Target, an ETS domain-containing protein from Bilateria: TTMPSLQVSCGPIQLWQFLLELLTDKSCQSFISWTGDGWEFKLSDPDEVARRWGKRKNKPKMNYEKLSRGLRYYYDKNIIHKTSGKRYVYRFVCDLKSLLGYTPEDLCAFLINDQK

Starting antibody Fv: VH: DVQLQESGPSLVKPSQTLSLTCSVTGDSITDGFWSWIRKFPGNRLEYMGYVTADGGANYNPSLKSRISITRDTSKNQYYLDLNSVTTEDTATYYCANDPGEYWGQGTLVTVSA VL: DIVLTQSPATLSVTPGNSVSLSCRASQSVDDDLHWYQQKSHESPRLLIKYSNRLVSGIPSRFSGSGSGTDFTLSINSVETEDFGMYFCQQESYSVATFGGGTKLEIK

Predicted structure:
Amino acid sequence: TTMPSLQVSCGPIQLWQFLLELLTDKSCQSFISWTGDGWEFKLSDPDEVARRWGKRKNKPKMNYEKLSRGLRYYYDKNIIHKTSGKRYVYRFVCDLKSLLGYTPEDLCAFLINDQK
Amino acid sequence: DVQLQESGPSLVKPSQTLSLTCSVTGDSITDGFWSWIRKFPGNRLEYMGYVTADGGANYNPSLKSRISITRDTSKNQYYLDLNSVTTEDTATYYCANDPGEYWGQGTLVTVSA
Amino acid sequence: DIVLTQSPATLSVTPGNSVSLSCRASQSVDDDLHWYQQKSHESPRLLIKYSNRLVSGIPSRFSGSGSGTDFTLSINSVETEDFGMYFCQQESYSVATFGGGTKLEIK
């Protein structure tokens, strides 16, 4: 399933898909996580995210500066927007609820694995 | 060393398509964003658009109906096509990475009958 | 559309003096603002990226500041090689835009 506002690629993984993989993985919460405000997320360790992205794409020179320019491509495509005034903070603006089947609140609760 | 070099015609007739090539050496165009920028007489710069390694592109809205930016990763080249040119498209055209740490030397394209 | 307004349009300065060039954005561009120098018959040269990050190889007399809508390029003790055009560029949105430029010329 592809996002409605994306230029469709049936080939290599796209950056937004990769970020979503990390954001839905409990083991990755130390370097990328949802902030709790809708589909907003923060790269708490942007260099680690970039390193993993570089590894996935076989791009050893990947760094956060290059990764962040990749996110800028998404702004007009309405996939991800930057949160103004907050460094390393972005927001999915596409319909992730339909894609994932969860609300942001449900996903955050699952990922912290804390039912209290 | 990363180098970019523009090539293509220096004279184009009105209503034709302006087609330019940027040849990149010293780095792969499969990394990052690669752009076209033009400088009009009078020192005004206009960002025309860019292409990514996956062939996606975004364009300046003022040009969106006439512009196409594409690439060929096997040749490490990317291209500008600007359709239906007029004399107002006379400018020096640059290719550059993004942000522009590396620029081509620029090529003057004159649109004249 | 993001409009970048640079002022002044022309700035005359005696070498050795310091100057500040202004770039104002019509809406916030955060820190995604770059500064370029362009001398006659040359390609633009990136001086400052992301508002205040000096590019490797650029003299330390150049510095940048600001965020949001108001940005400044400062040149401490202008040298004769510094005369030319200066442009700001925003990349906070998917398609970049340039300011109209400031011409720095000898007084």

The site is largely helical and basic, with R69, G70, R72 and Y73 flanked by K57, K59, K66, K77, K82, R87 and the acidic E65 and D76. Binder residues are marked HC (heavy chain) or LC (light chain), and unmarked residues belong to the target. Numbering is sequential along each chain. All structures and outcomes here are computed, and none is measured.

In the starting model, HC F33 lies against R69, G70 and Y73. HC D31 pairs with K59, and both HC D98 and LC E91 pair with R72. Each variant is made from and compared with the baseline, the best design so far.

## Variant 1

HC D31R (CDR-H1) with HC D54L (CDR-H2) is strongly disfavored by the calculation. HC D31 forms a salt bridge with K59, while HC D54 only grazes Q14 and K57. The variant cannot be placed reliably, so its contacts are unknown. Removing acids and adding an arginine beside these lysines plausibly turns attraction into repulsion.

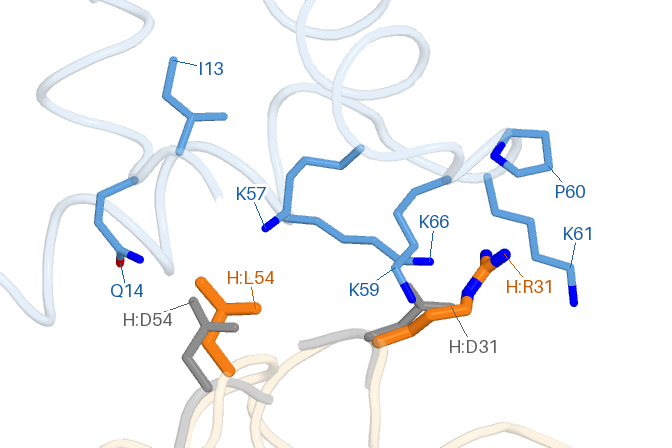
HC D31R and HC D54L are laid onto the baseline pose near Q14, K57 and K59, with old side chains gray, new ones orange and target residues blue. Only one of the repeated predictions is pictured each time, with dashes for its possible hydrogen bonds; the description keeps to bonds found in a majority of the models.

## Variant 2

Combining HC F33I (CDR-H1) with HC D54N is predicted to impair binding. Isoleucine keeps the contact with R69 but loses G70 and Y73, suggesting that a branched chain covers this surface less well than a flat ring. New interactions, a hydrogen bond from HC N54 to Q14 and a salt bridge from LC R53 to E65, apparently do not compensate.

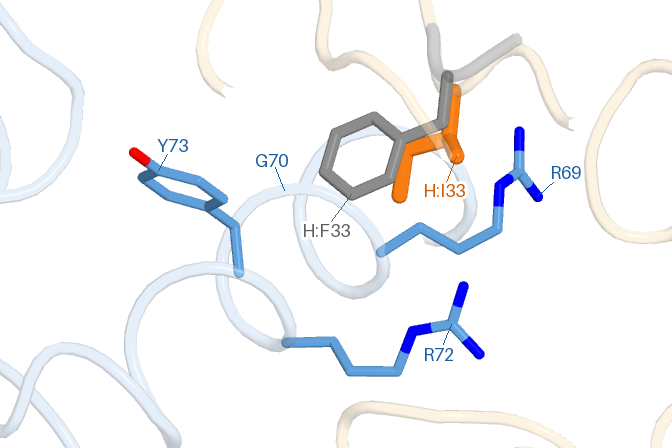
HC F33I is shown with R69, G70, R72 and Y73.

## Variant 3

HC D54E and HC A57V, both in CDR-H2, leave predicted binding about the same. Both positions stay peripheral, with glutamate brushing K57 and valine brushing Y73 and K77. Elsewhere, LC R53 gains a salt bridge to E65 and LC D30 loses its hydrogen bond to S84. The starting design remains the baseline.

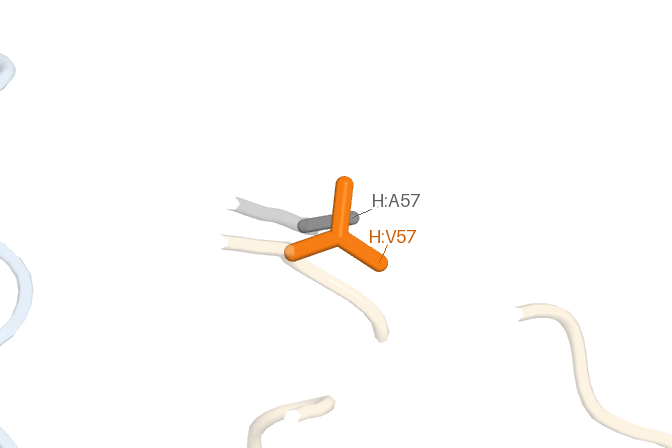
HC A57V is shown with no target residue near enough to be drawn.

## Variant 4

HC D98Q (CDR-H3) with LC Y93G (CDR-L3) outperforms the baseline in silico. HC position 98 gives up a salt bridge to R72 and a backbone hydrogen bond to R69, which glutamine only skims. The LC edit removes a ring that hardly engages R72 or Y75.

Elsewhere, hydrogen bonds form from the HC A57 backbone to K77 and from HC N58 to the Y73 backbone, and LC R53 pairs with E65. HC P99 loosens from R69, and LC D30 loses its bonds to K82 and S84. The gain may reflect a resettling of the whole interface, and neither edit can be credited alone. Both are carried forward.

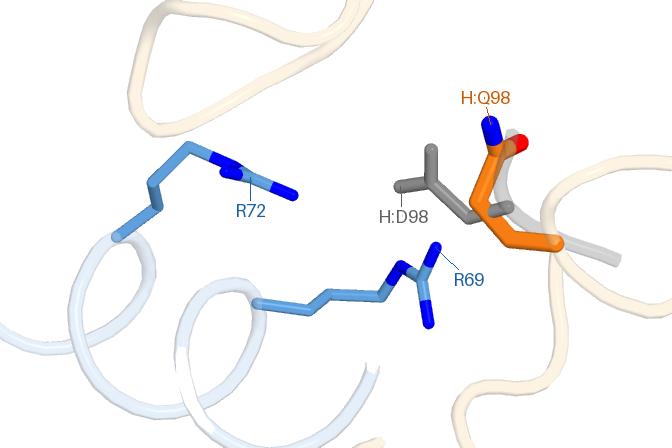
HC D98Q is shown beside R69 and R72.

## Variant 5

The calculation strongly disfavors HC F33D with HC P99Y (CDR-H3). In the baseline, HC F33 rests on R69 and Y73, and HC P99 lightly touches R69. No dependable pose emerges for the variant. Aspartate may be a poor substitute for aromatic packing even beside an arginine, and tyrosine may crowd the loop.

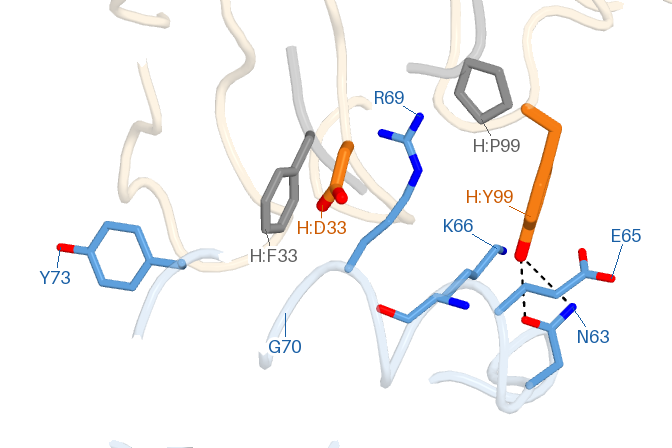
HC F33D and HC P99Y appear with E65, K66, R69, G70 and Y73.

## Variant 6

HC D31N with HC F33A underperforms by a wide margin in silico. These edits remove the charge that pairs with K59 and the ring that covers R69 and Y73. Either loss could be responsible, and the modelled complex is too uncertain to show new contacts.

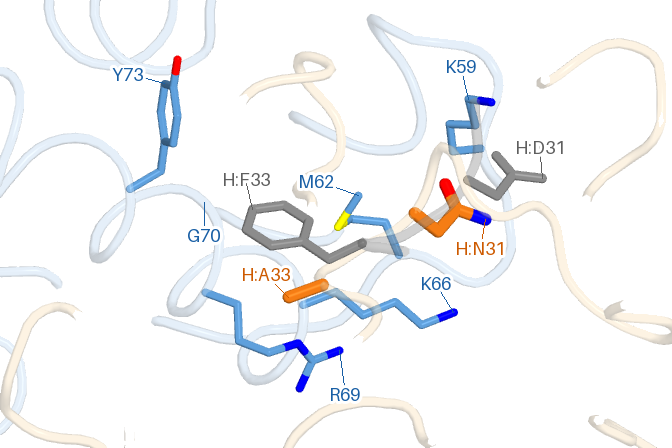
HC D31N and HC F33A appear with K59, R69, G70 and Y73.

## Variant 7

HC F33L with HC A57G is predicted to impair binding severely. The variant has no trustworthy binding geometry. Leucine is hydrophobic but lacks the flat face that phenylalanine offers R69 and Y73. Glycine could still make the backbone hydrogen bond from HC position 57 to K77, though its flexibility may unsettle the loop.

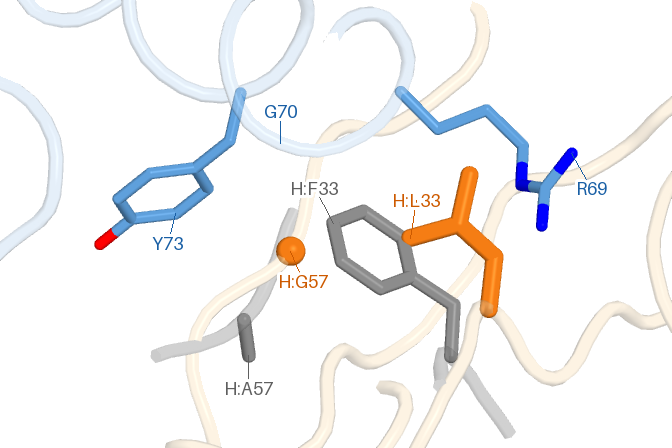
HC F33L and HC A57G are shown with R69, G70 and Y73.

## Variant 8

HC N58A (CDR-H2) with HC P99G is favored by the calculation. Alanine still packs against Y73 but gives up the asparagine's hydrogen bonds to K77 and the Y73 backbone. Glycine, like proline, only grazes R69. LC K49 pairs with E65, although HC E101 also approaches that acid, HC F33 leaves Y73, and LC Y50 loses a hydrogen bond to R69.

These contacts do not readily explain the gain. One possibility is that glycine lets CDR-H3 adopt a backbone shape that proline forbids. Both edits join the baseline.

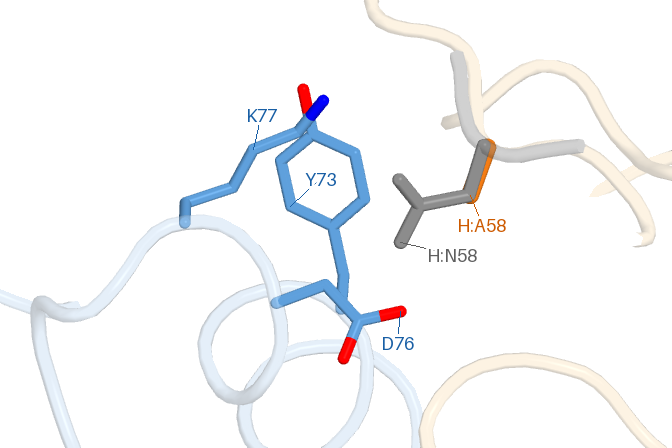
HC N58A is shown near Y73, D76 and K77.

## Variant 9

The reversions HC A58N and HC Q98D together underperform in silico. Asparagine packs against Y73 as alanine does, without recovering its hydrogen bonds. Aspartate keeps the packing that glutamine now makes with R69, adding a backbone hydrogen bond to it and a salt bridge to K66. LC D30 also pairs with K82 again. The added contacts leave the decline unexplained, although the cost of stripping water from polar groups may contribute.

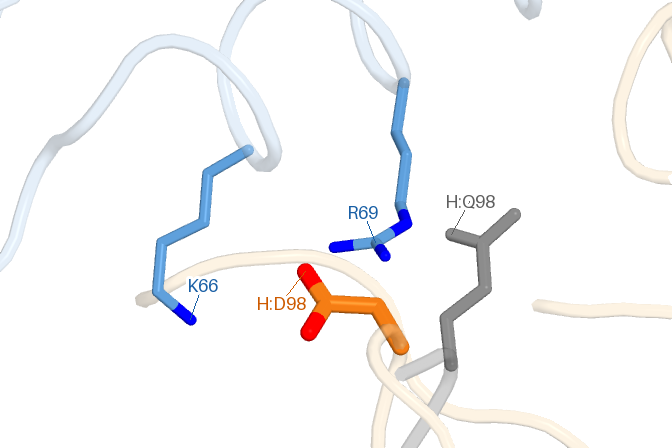
HC Q98D is shown beside K66 and R69.

## Variant 10

LC G93F and LC S94T, both in CDR-L3, are roughly neutral in the calculation. Phenylalanine engages R72 and Y75 as faintly as glycine does. Threonine preserves the serine's packing and hydrogen bond with D76 and adds hydrogen bonds to the backbone of R72 and D76, without evident benefit. Neither edit is kept.

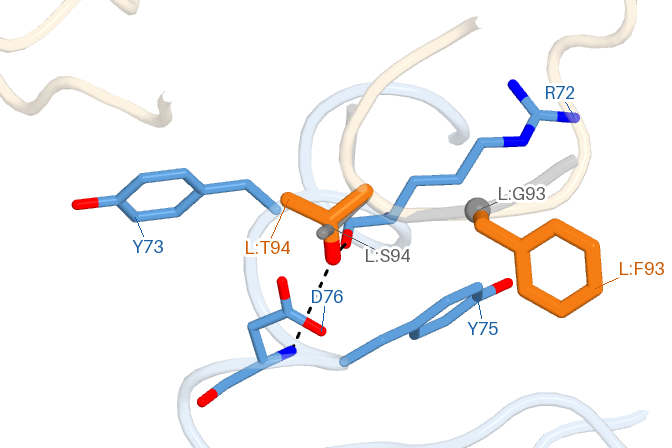
LC G93F and LC S94T appear with R72, Y73, Y75 and D76.

## Variant 11

HC D54F with LC G93Y is disfavored by the calculation. In this baseline HC D54 forms a salt bridge with K57, which phenylalanine trades for packing against W53. LC Y93 stays marginal to R72 and Y75, and LC D30 regains its pairing with K82. Because variant 10 tolerates a ring at LC position 93, the lost K57 bridge is the likelier cause.

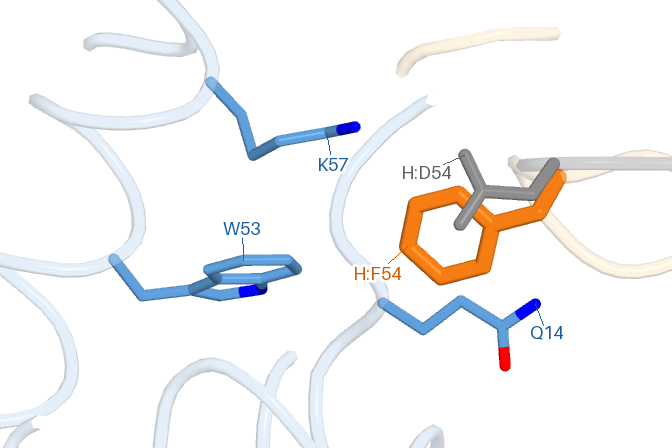
HC D54F is shown with Q14, W53 and K57.

## Variant 12

Predicted binding is essentially unchanged by HC Q98E with LC D32K (CDR-L1). Glutamate keeps the packing against R69 and adds a salt bridge to it. Lysine lies against R72, replacing a salt bridge with a like-charge approach. HC F33 also shifts from G70 to Y73, and both LC R53 and HC E101 disengage from E65. Gains and losses may cancel, and the baseline stands.

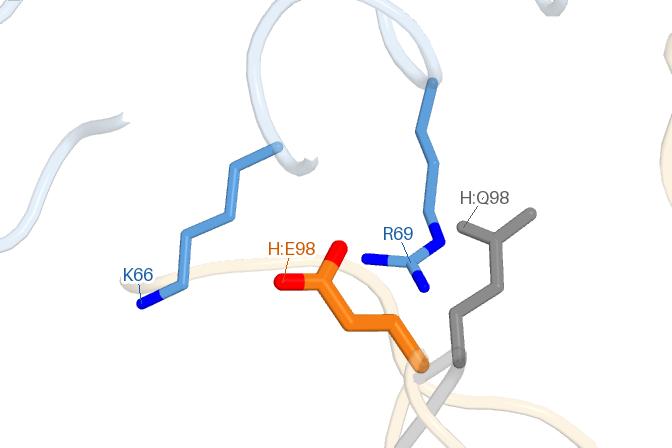
HC Q98E is shown beside K66 and R69.

## Variant 13

HC G56S (CDR-H2) with HC G99P greatly underperforms in silico. The glycines make only glancing contact, with Y73 and R69 respectively, and the variant yields no reliable pose. Their value may lie in backbone freedom. Earlier baselines accommodate HC P99, so the serine or the combination may also matter.

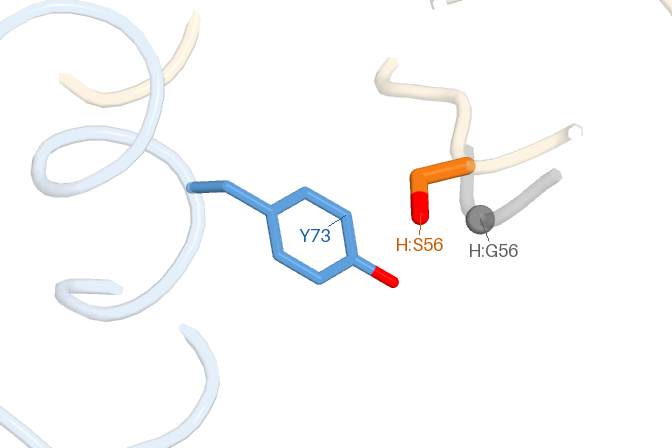
HC G56S is shown near Y73.

## Variant 14

HC T30Y (CDR-H1) with HC G99T is predicted to impair binding sharply. Tyrosine loses the threonine's hydrogen bond to K59 and scarcely touches that residue. HC T99 grazes R69 as glycine does, but its branched side chain may restrict the loop. Among other shifts, LC R53 loses its bridge to E65 while LC D30 gains one to K82.

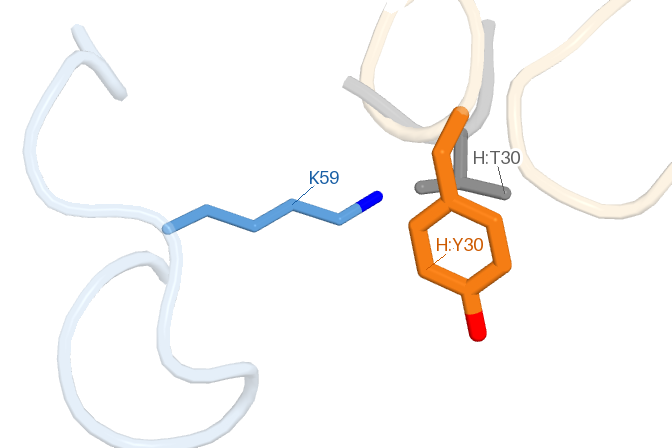
HC T30Y is shown beside K59.

## Variant 15

The calculation disfavors HC D54E with LC E91Q (CDR-L3). The longer acid at HC position 54 loses the salt bridge to K57. LC Q91 keeps a backbone hydrogen bond to R72, but offers R69 only a hydrogen bond in place of packing and a salt bridge. Either loss may count, since the tolerance of HC D54E in variant 3 comes from a baseline without the K57 bridge.

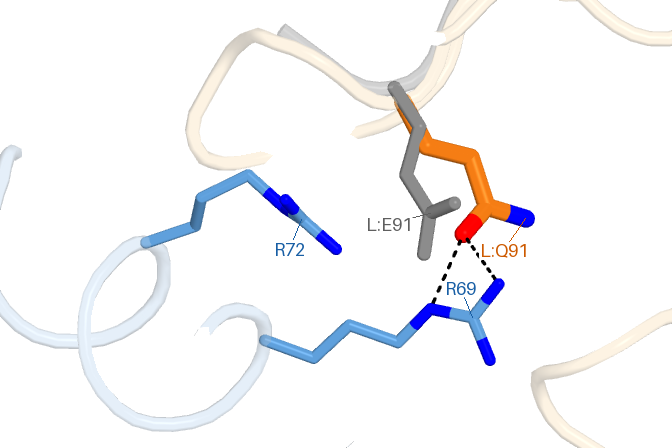
LC E91Q is shown with R69 and R72.

## Final design

The best design is variant 8, which carries HC N58A, HC D98Q, HC P99G and LC Y93G. It far outperforms the start in silico, and its interface is predicted with moderate confidence.

Final sequence: VH: DVQLQESGPSLVKPSQTLSLTCSVTGDSITDGFWSWIRKFPGNRLEYMGYVTADGGAAYNPSLKSRISITRDTSKNQYYLDLNSVTTEDTATYYCANQGGEYWGQGTLVTVSA VL: DIVLTQSPATLSVTPGNSVSLSCRASQSVDDDLHWYQQKSHESPRLLIKYSNRLVSGIPSRFSGSGSGTDFTLSINSVETEDFGMYFCQQESGSVATFGGGTKLEIK

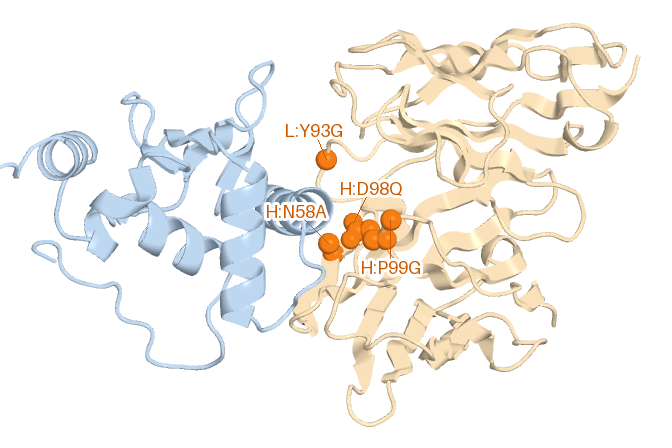
The final complex is shown with the target pale blue, the binder pale orange and side chains that differ from the start as orange spheres.

## What the predictions favor

The predictions favor an aromatic center surrounded by well-placed charges, although paired edits make each positional preference an inference. HC F33 covers R69 and G70, while HC Y50, HC T52 and HC A58 pack against Y73. Acids meet the basic surface: HC D31 at K59, HC D54 at K57, LC E91 at R69, LC D32 at R72 and LC D31 at R87. LC K49 and LC R53 pair with E65, and the small hydroxyl residues HC T30 and LC S94 bond to K59 and D76.

The favored combination has glycine at HC positions 56 and 99, alanine at HC 58 and glutamine at HC 98, where glutamate is tolerated alongside LC D32K. LC position 93 appears permissive. Edits to avoid are those that replace HC F33, enlarge HC T30 or these HC glycines, or remove the acids facing K57, K59 and R69. Extra salt bridges and hydrogen bonds do not by themselves ensure better predicted binding.